A nanobody against a Pseudomonas DUF1652 domain-containing protein

The starting design is a 126-residue nanobody whose three binding loops (CDRs) rest on a methionine-rich helix and a nearby strand of a Pseudomonas DUF1652 domain-containing protein. The structures and all effects on binding are computed predictions, not measurements.

Target: MYSKPDIQRILETAFLPSKCECVVSGNDSFSVKLINPASGDIELYVAAISWSELSTSRSIAKLVLSLKEQRDLMGKMELSMKRLG

Starting design: QVQLVESGGGPVEAGGSLRLSCAASGRTLGLFALAWFRQAPGKEREFLSVLTRSGRFSSIADSVKGRFTMSRDPAKITVYLQMNGLKPEDTAVYYCAALLLPASTDYRSESSYADWGQGTQVTVSS

Folding the sequences together gives this model.
């Protein structure tokens, strides 16, 4: 069982060199913001993530992998749209 | 999965301006971009503008280029449509739509969008 501060610390270190800001949005949820440290651009923002969904190390790892995948897909899709558009 | 709420519509005189807002909430994992469409009575939905969450890609339809501008608030998942020089032919219901990953590159097609708001009415009087 991970505490909310422990989960926050894990998430904030999982995305280096990108900055990860975790913001509590209520008793049961938080948001994650991934920021490019050189440009300050927001690479990804996800709201309303439930703390109860992160009860195990496996569920935390699954979230980290999902966020990394979404960030990568966003970059790829933006490049594709620029080339086509 | 993503809830979208538009606001800011209403009656306006020709030549006037309005600023529409679209706030996204709910499960926003996978949200790639937000777009504006409109639908005039008896017509199909028309693509107006798209803006990615990062702000790095945008597009605006030629029919409103120079009059409409899309922007975002990066602190929230909120986008805006600034509409200047409004004409009676701009009368329509304006919709916000969410493009989710894995995304279609066909961002002008309404079929590419997974979630839609309820719409906000804009009525431009001559």
């Amino acid at each position: 069982m991970y505490s909310k501060p422990d989960i926050q610390r894990i998430l904030e270190t999982a995305f280096l060199p990108s900055k990860c800001e975790c913001v509590v949005s209520g008793n049961d949820s938080f948001s994650v913001k991934l920021i490019n440290p050189a440009s300050g651009d927001i690479e990804l923002y996800v709201a309303a993530i439930s703390w109860s969904e992160l009860s195990t190390s496996r569920s935390i790892a699954k979230l980290v992998l999902s966020l990394k995948e979404q960030r990568d897909l966003m970059g790829k899709m933006e490049l594709s749209m620029k080339r086509l558009g | 999965q993503v809830q979208l709420v538009e606001s800011g519509g209403g009656p306006v005189e020709a030549g006037g301006s309005l600023r529409l807002s679209c706030a996204a909430s709910g499960r926003t994992l996978g949200l790639f971009a937000l777009a504006w469409f409109r639908q005039a009575p008896g017509k199909e939905r028309e693509f107006l503008s798209v803006l990615t969450r990062s702000g790095r890609f945008s597009s605006i339809a030629d029919s409103v280029k120079g009059r409409f501008t899309m922007s975002r608030d990066p602190a929230k998942i909120t986008v805006y449509l600034q509409m200047n020089g409004l004409k009676p032919e701009d009368t329509a219901v304006y919709y916000c739509a969410a493009l989710l990953l894995p995304a279609s590159t066909d961002y002008r097609s309404e079929s590419s969008y997974a979630d839609w708001g309820q719409g906000t009415q804009v009525t431009v009087s001559s």

Numbering is sequential along each chain, not by an antibody scheme. In CDR1, Phe32 sits among target Met74, Met77, Glu78 and Met81. CDR2 hydrogen-bonds to target Glu78, while CDR3 covers the helix from Leu73 to Leu84. Each variant makes substitutions in the nanobody and is compared with the current lead, initially this design.

1. What happens on changing phenylalanine 32 to tryptophan and serine 54 to alanine? The variant ranks worse. No reliable binding arrangement emerges. A bulkier ring may crowd the target's methionines, and alanine cannot make the CDR2 serine's hydrogen bond to target Glu78, but either could be responsible.

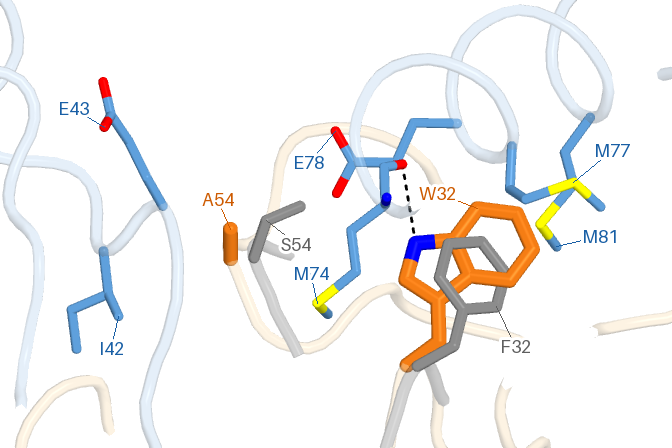
Phenylalanine 32 to tryptophan and serine 54 to alanine near target Met74, Glu78 and Met81, with old side chains gray, new ones orange and target residues blue. Only one of the repeated predictions is pictured each time, with dashes for its possible hydrogen bonds; the discussion ignores those that don't recur across predictions.

2. How does leucine 29 to lysine fare with tyrosine 107 to isoleucine? The pair is predicted to be damaging. Leu29 in CDR1 originally meets target Val46 and Gln70, and Tyr107 in CDR3 meets target Met81; now the nanobody's placement is uncertain. Charge beside a valine or loss of the aromatic ring could explain this.

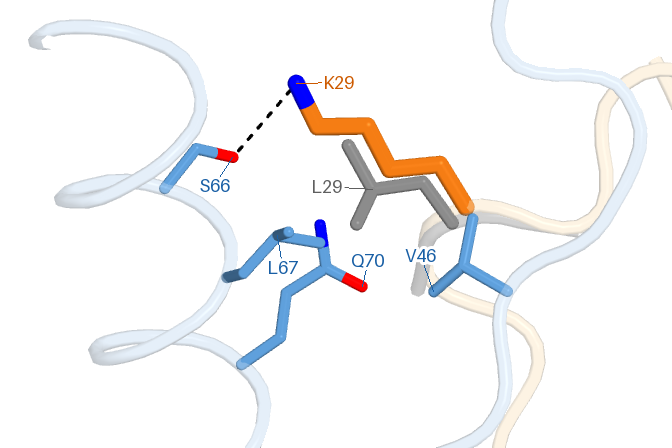
Leucine 29 to lysine beside target Val46 and Gln70.

3. What does phenylalanine 57 to tryptophan do alone? It ranks about the same and is not kept. Both rings lie against target Met81 and Lys82, suggesting that this CDR2 site has room for a larger aromatic.

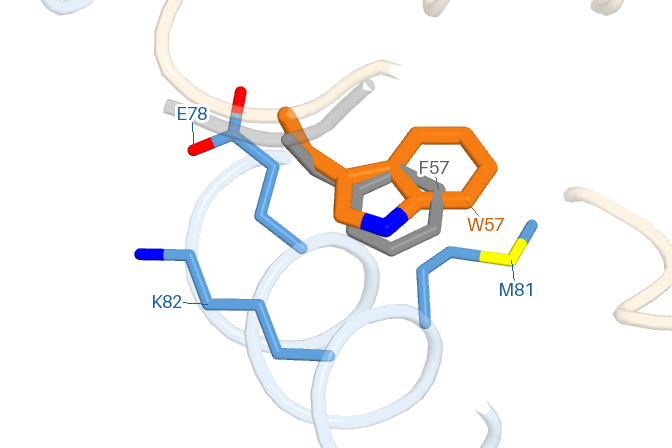
Phenylalanine 57 to tryptophan beside target Met81 and Lys82.

4. And alanine 103 to arginine, in CDR3? The modelled interface deteriorates. Alanine touches target Met77, whereas arginine yields no trustworthy complex. A long, charged side chain probably suits this nonpolar spot poorly.

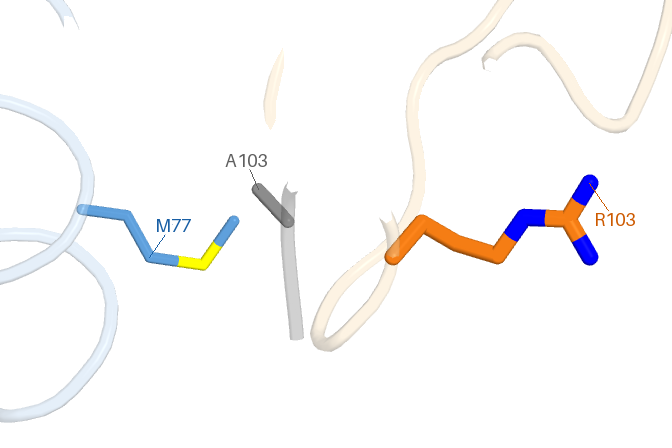
Alanine 103 to arginine beside target Met77.

5. What follows from arginine 53 to isoleucine, in CDR2? The modelled interface improves, making this the current lead. Arginine leans on target Tyr45 and Met74 and hydrogen-bonds to the Tyr45 backbone; isoleucine only grazes these and Ile42. The contacts do not explain the gain, though burying arginine's charge may be costly.

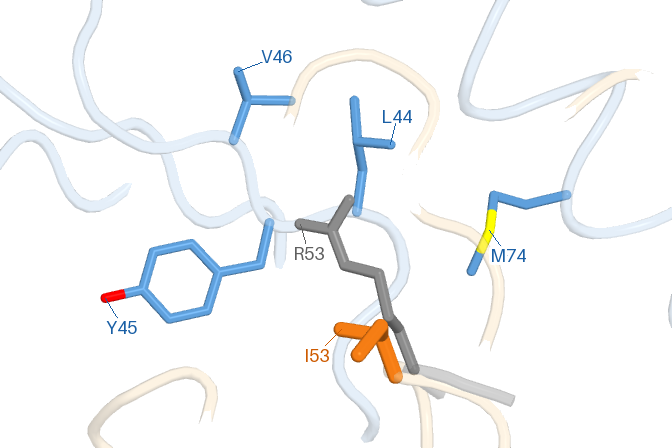
Arginine 53 to isoleucine near target Tyr45 and Met74.

6. How does isoleucine 53 to threonine do with phenylalanine 57 to tryptophan? The variant ranks better, and both substitutions carry forward. Thr53 still only brushes target Tyr45 and Met74, and Trp57 retains target Met81 and Lys82. Elsewhere, the backbone of framework Lys76 gains a hydrogen bond to target Tyr45, and Thr105 in CDR3 reaches target Met81. Tryptophan's earlier neutrality hints at threonine or the combination as the cause.

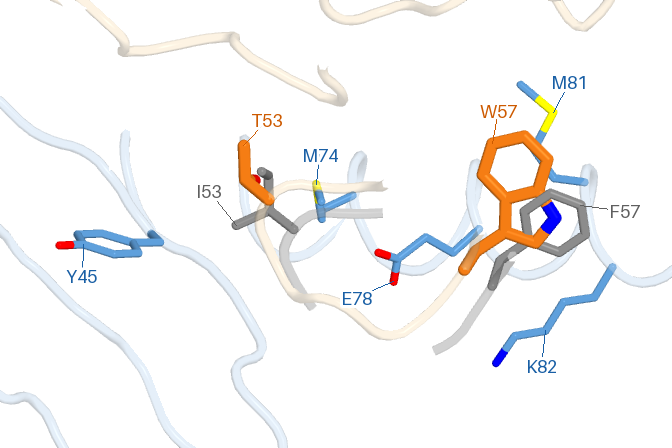
Isoleucine 53 to threonine and phenylalanine 57 to tryptophan with target Tyr45, Met74, Met81 and Lys82.

7. What is the effect of phenylalanine 32 to asparagine? It ranks far worse. Asparagine keeps target Met74 but loses Met77, Glu78 and Met81, and the nanobody's Trp57, Ile77 and Leu101 also lose contacts. A small polar amide apparently cannot fill the space among the methionines.

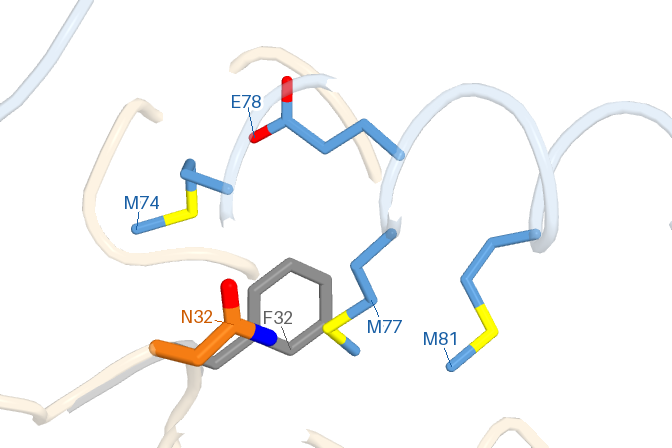
Phenylalanine 32 to asparagine among target Met74, Met77, Glu78 and Met81.

8. What about leucine 101 to alanine, in CDR3? The substitution is predicted to be damaging. Leucine spans target Gln70, Leu73, Met74 and Met77, while alanine reaches only Leu73. The nanobody's Gly30 and Thr52 lose hydrogen bonds too, so leucine's bulk may steady the neighbouring loops.

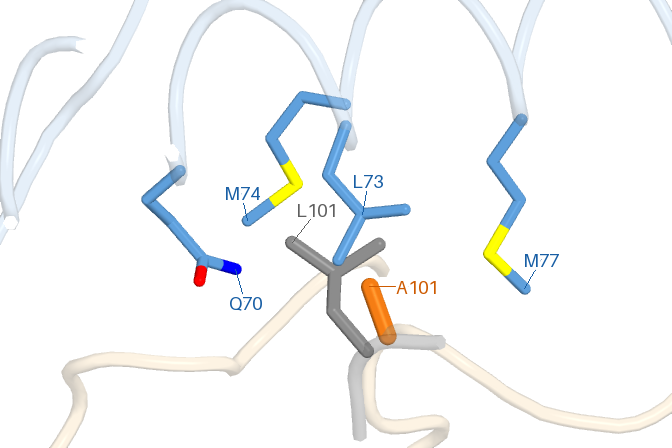
Leucine 101 to alanine beside target Gln70, Leu73, Met74 and Met77.

9. How do glycine 26 to glutamate and serine 54 to threonine compare? They are predicted to be advantageous, and both join the current lead. Position 26 in CDR1 skims target Ala47 and Ala48 either way. Thr54 preserves the hydrogen bond to target Glu78 and adds contact with Ile42, Glu43 and Met74. Its extra methyl group is the likelier cause, though it is not tested alone.

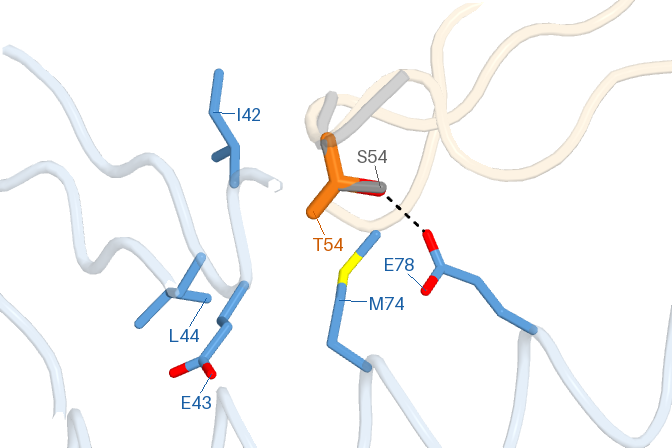
Serine 54 to threonine among target Ile42, Glu43, Met74 and Glu78.

10. What comes of leucine 29 to methionine plus tryptophan 57 to leucine? The modelled interface deteriorates. Met29 adds target Leu67 to Val46 and Gln70. Leu57 keeps tryptophan's current target neighbours, Glu78, Met81 and Lys82, but the nanobody's Thr105 leaves Met81. Losing the broad ring may matter, although methionine could contribute.

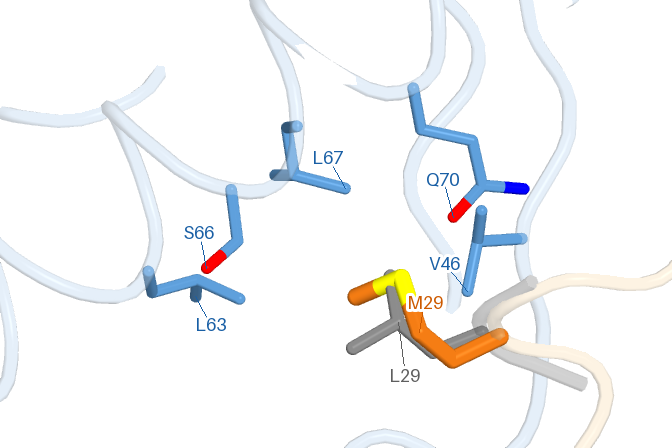
Leucine 29 to methionine near target Val46, Leu67 and Gln70.

11. And glycine 30 to threonine with tryptophan 57 to leucine? This pair ranks worse. Gly30's backbone hydrogen bond to target Gln70 gives way to a faint touch, and Arg56 in CDR2 loses its bond to the target's Glu43 backbone. Leu57 keeps the same neighbours. It is common to both leucine 57 variants, but threonine may also constrain CDR1.

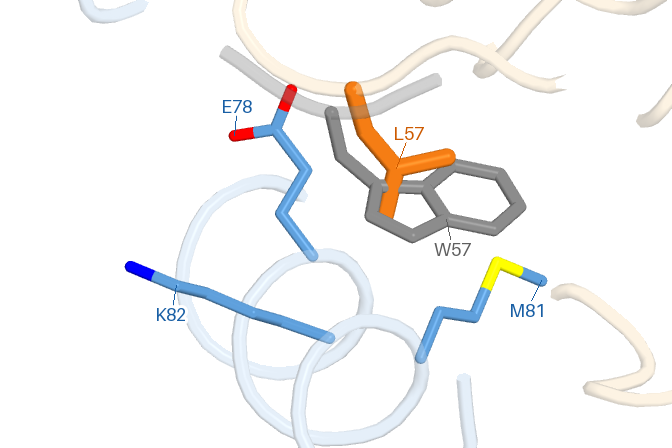
Tryptophan 57 to leucine beside target Glu78, Met81 and Lys82.

12. What does proline 102 to glycine do in CDR3? It is predicted to be tolerated, leaving the current lead unchanged. Proline has no lasting target contact, and glycine just brushes target Met77. The nanobody's Leu99 gains Met77 as Leu101 loses it, and such exchanges may roughly cancel.

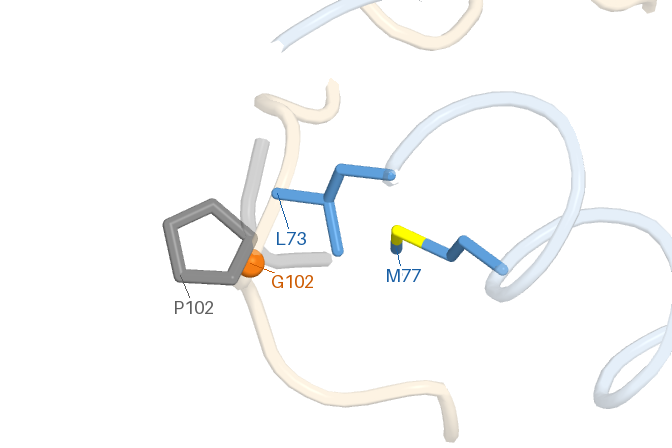
Proline 102 to glycine near target Leu73 and Met77.

13. How does arginine 27 to serine fare in CDR1? The ranking hardly moves, and it is not adopted. Both residues only skim target Ala47 and Ala48, so arginine's length and charge seem dispensable at this edge.

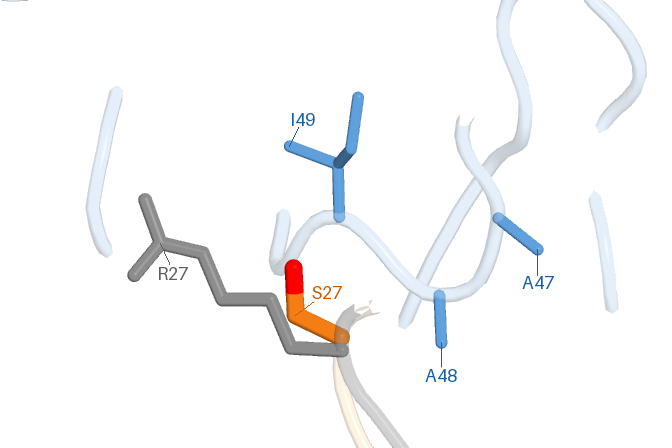
Arginine 27 to serine near target Ala47 and Ala48.

14. What happens with phenylalanine 32 to tryptophan on its own? The modelled interface deteriorates sharply. Tryptophan touches the same target residues, but the nanobody's Thr52 loses its hold on target Glu78, and Arg56 its bond to the Glu43 backbone. The larger ring may push CDR2 out of place.

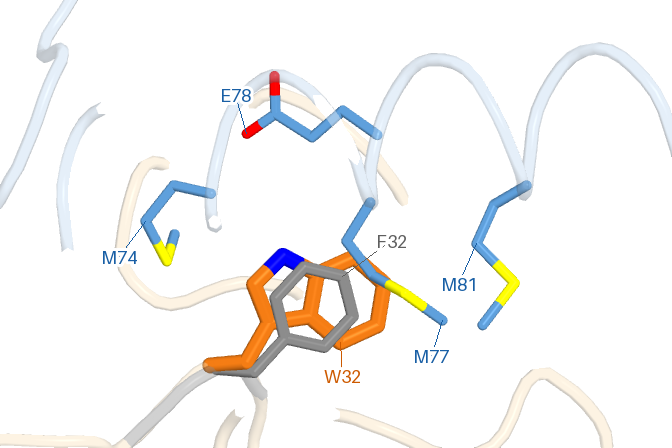
Phenylalanine 32 to tryptophan among target Met74, Met77, Glu78 and Met81.

15. What of phenylalanine 32 to leucine together with threonine 52 to isoleucine? The variant ranks far worse. Leu32 retains target Met74 and Met77 but not Glu78 or Met81. Ile52 touches those latter residues, yet has no hydroxyl for Glu78, and the nanobody's Thr54 loses its bond there too. Both substitutions plausibly contribute.

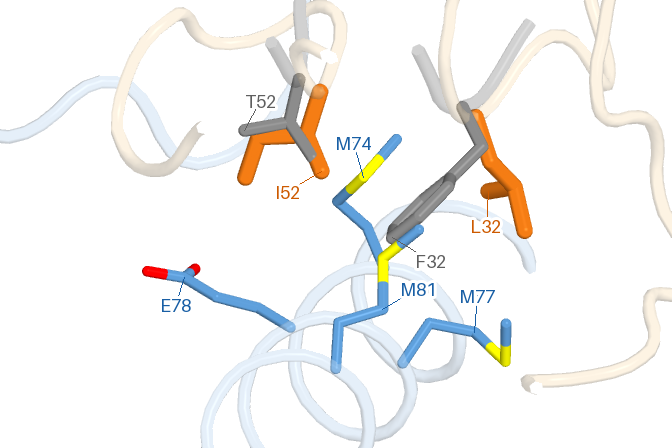
Phenylalanine 32 to leucine and threonine 52 to isoleucine near target Met74, Met77, Glu78 and Met81.

16. How about threonine 53 to proline with leucine 101 to isoleucine? The pair is predicted to be severely damaging. No dependable complex replaces the one in which Thr53 grazes target Tyr45 and Met74 and Leu101 covers Leu73, Met74 and Met77. Proline could distort CDR2, or isoleucine's branching could fit the helix poorly.

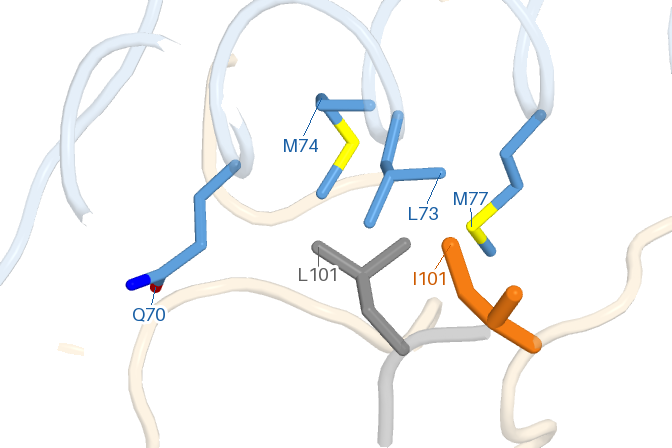
Leucine 101 to isoleucine beside target Leu73, Met74 and Met77.

17. What results from glutamate 26 to leucine and arginine 27 to serine? The variant ranks about level, so the current lead stays. Both positions remain in slight contact with target Ala47 and Ala48. Glutamate appears replaceable, which supports Thr54 as the source of the gain in variant 9.

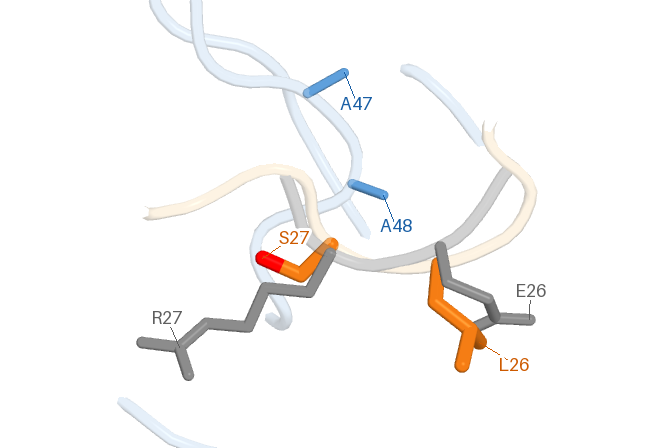
Glutamate 26 to leucine and arginine 27 to serine near target Ala47 and Ala48.

18. What follows from leucine 31 to proline and phenylalanine 32 to leucine? The modelled interface deteriorates greatly. Position 31 loses its light touch on target Met74, and Leu32 trades target Glu78 and Met81 for Gln70 and Leu73. The nanobody shifts, and its Thr28 loses a hydrogen bond to the target's Ala47 backbone. Proline may reshape CDR1 while leucine leaves the ring's site underfilled.

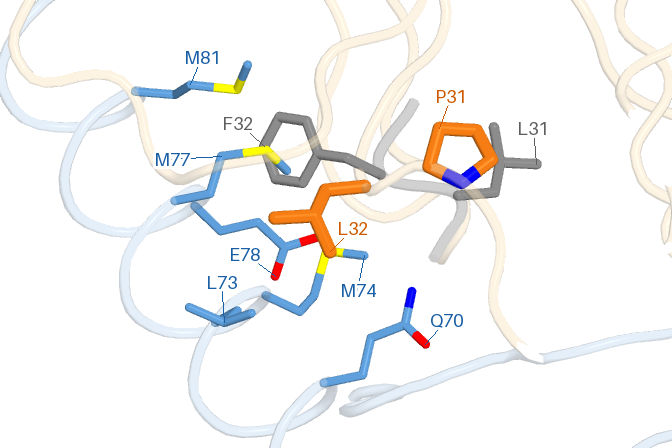
Leucine 31 to proline and phenylalanine 32 to leucine along the target helix from Gln70 to Met81.

19. How do arginine 27 to leucine and tryptophan 57 to isoleucine perform? They rank worse. Leu27 moves from skimming target Ala47 and Ala48 to lying against Ile49, while Ile57 keeps target Glu78, Met81 and Lys82. The contacts offer little explanation, but the result fits a preference for an aromatic at 57, without isolating it.

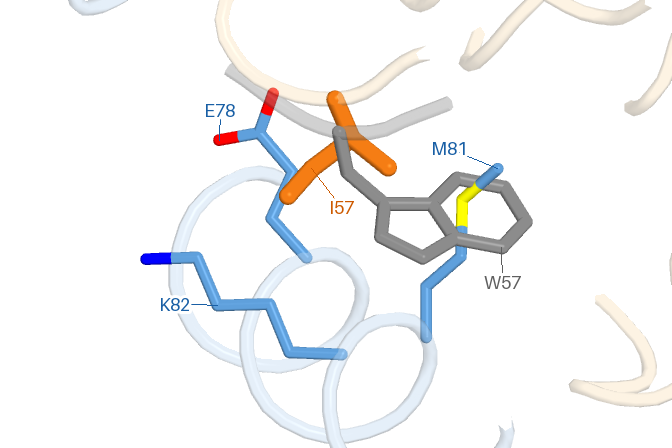
Tryptophan 57 to isoleucine beside target Glu78, Met81 and Lys82.

The best design is variant 9, which ranks far better than the start and has a confidently predicted interface. It carries glycine 26 to glutamate, arginine 53 to threonine, serine 54 to threonine and phenylalanine 57 to tryptophan.

Final design: QVQLVESGGGPVEAGGSLRLSCAASERTLGLFALAWFRQAPGKEREFLSVLTTTGRWSSIADSVKGRFTMSRDPAKITVYLQMNGLKPEDTAVYYCAALLLPASTDYRSESSYADWGQGTQVTVSS

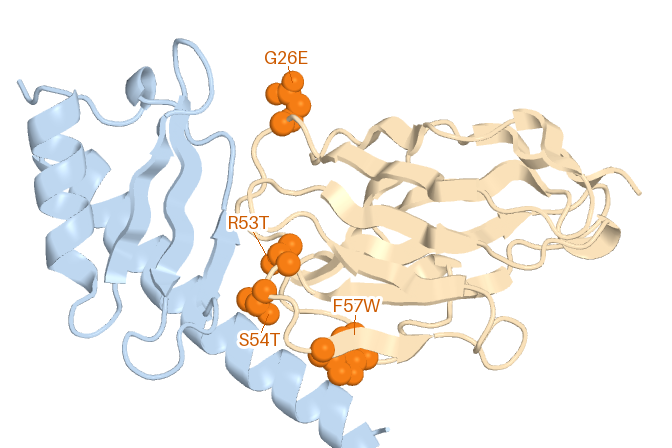
The final complex, with the target pale blue, the nanobody pale orange and side chains that differ from the start as orange spheres.

The predictions favor a nanobody that covers the target's methionines with nonpolar side chains and surrounds its Glu78 with polar partners. On the nanobody, that means phenylalanine at 32, leucine at 101 and probably an aromatic at 57, with hydroxyl groups at 52 and 54 and the Arg56 salt bridge serving target Glu78. Threonine suits 53 and 54. Leu29 and Gly30 meet target Gln70, while Thr28 and the framework backbone at 74 to 76 hydrogen-bond to the target's strand region. Positions 26, 27 and 102 look more permissive. The predictions disfavor a larger or smaller residue at 32, alanine at 101 and arginine at 53 or 103, and, less certainly, proline at 31 or 53.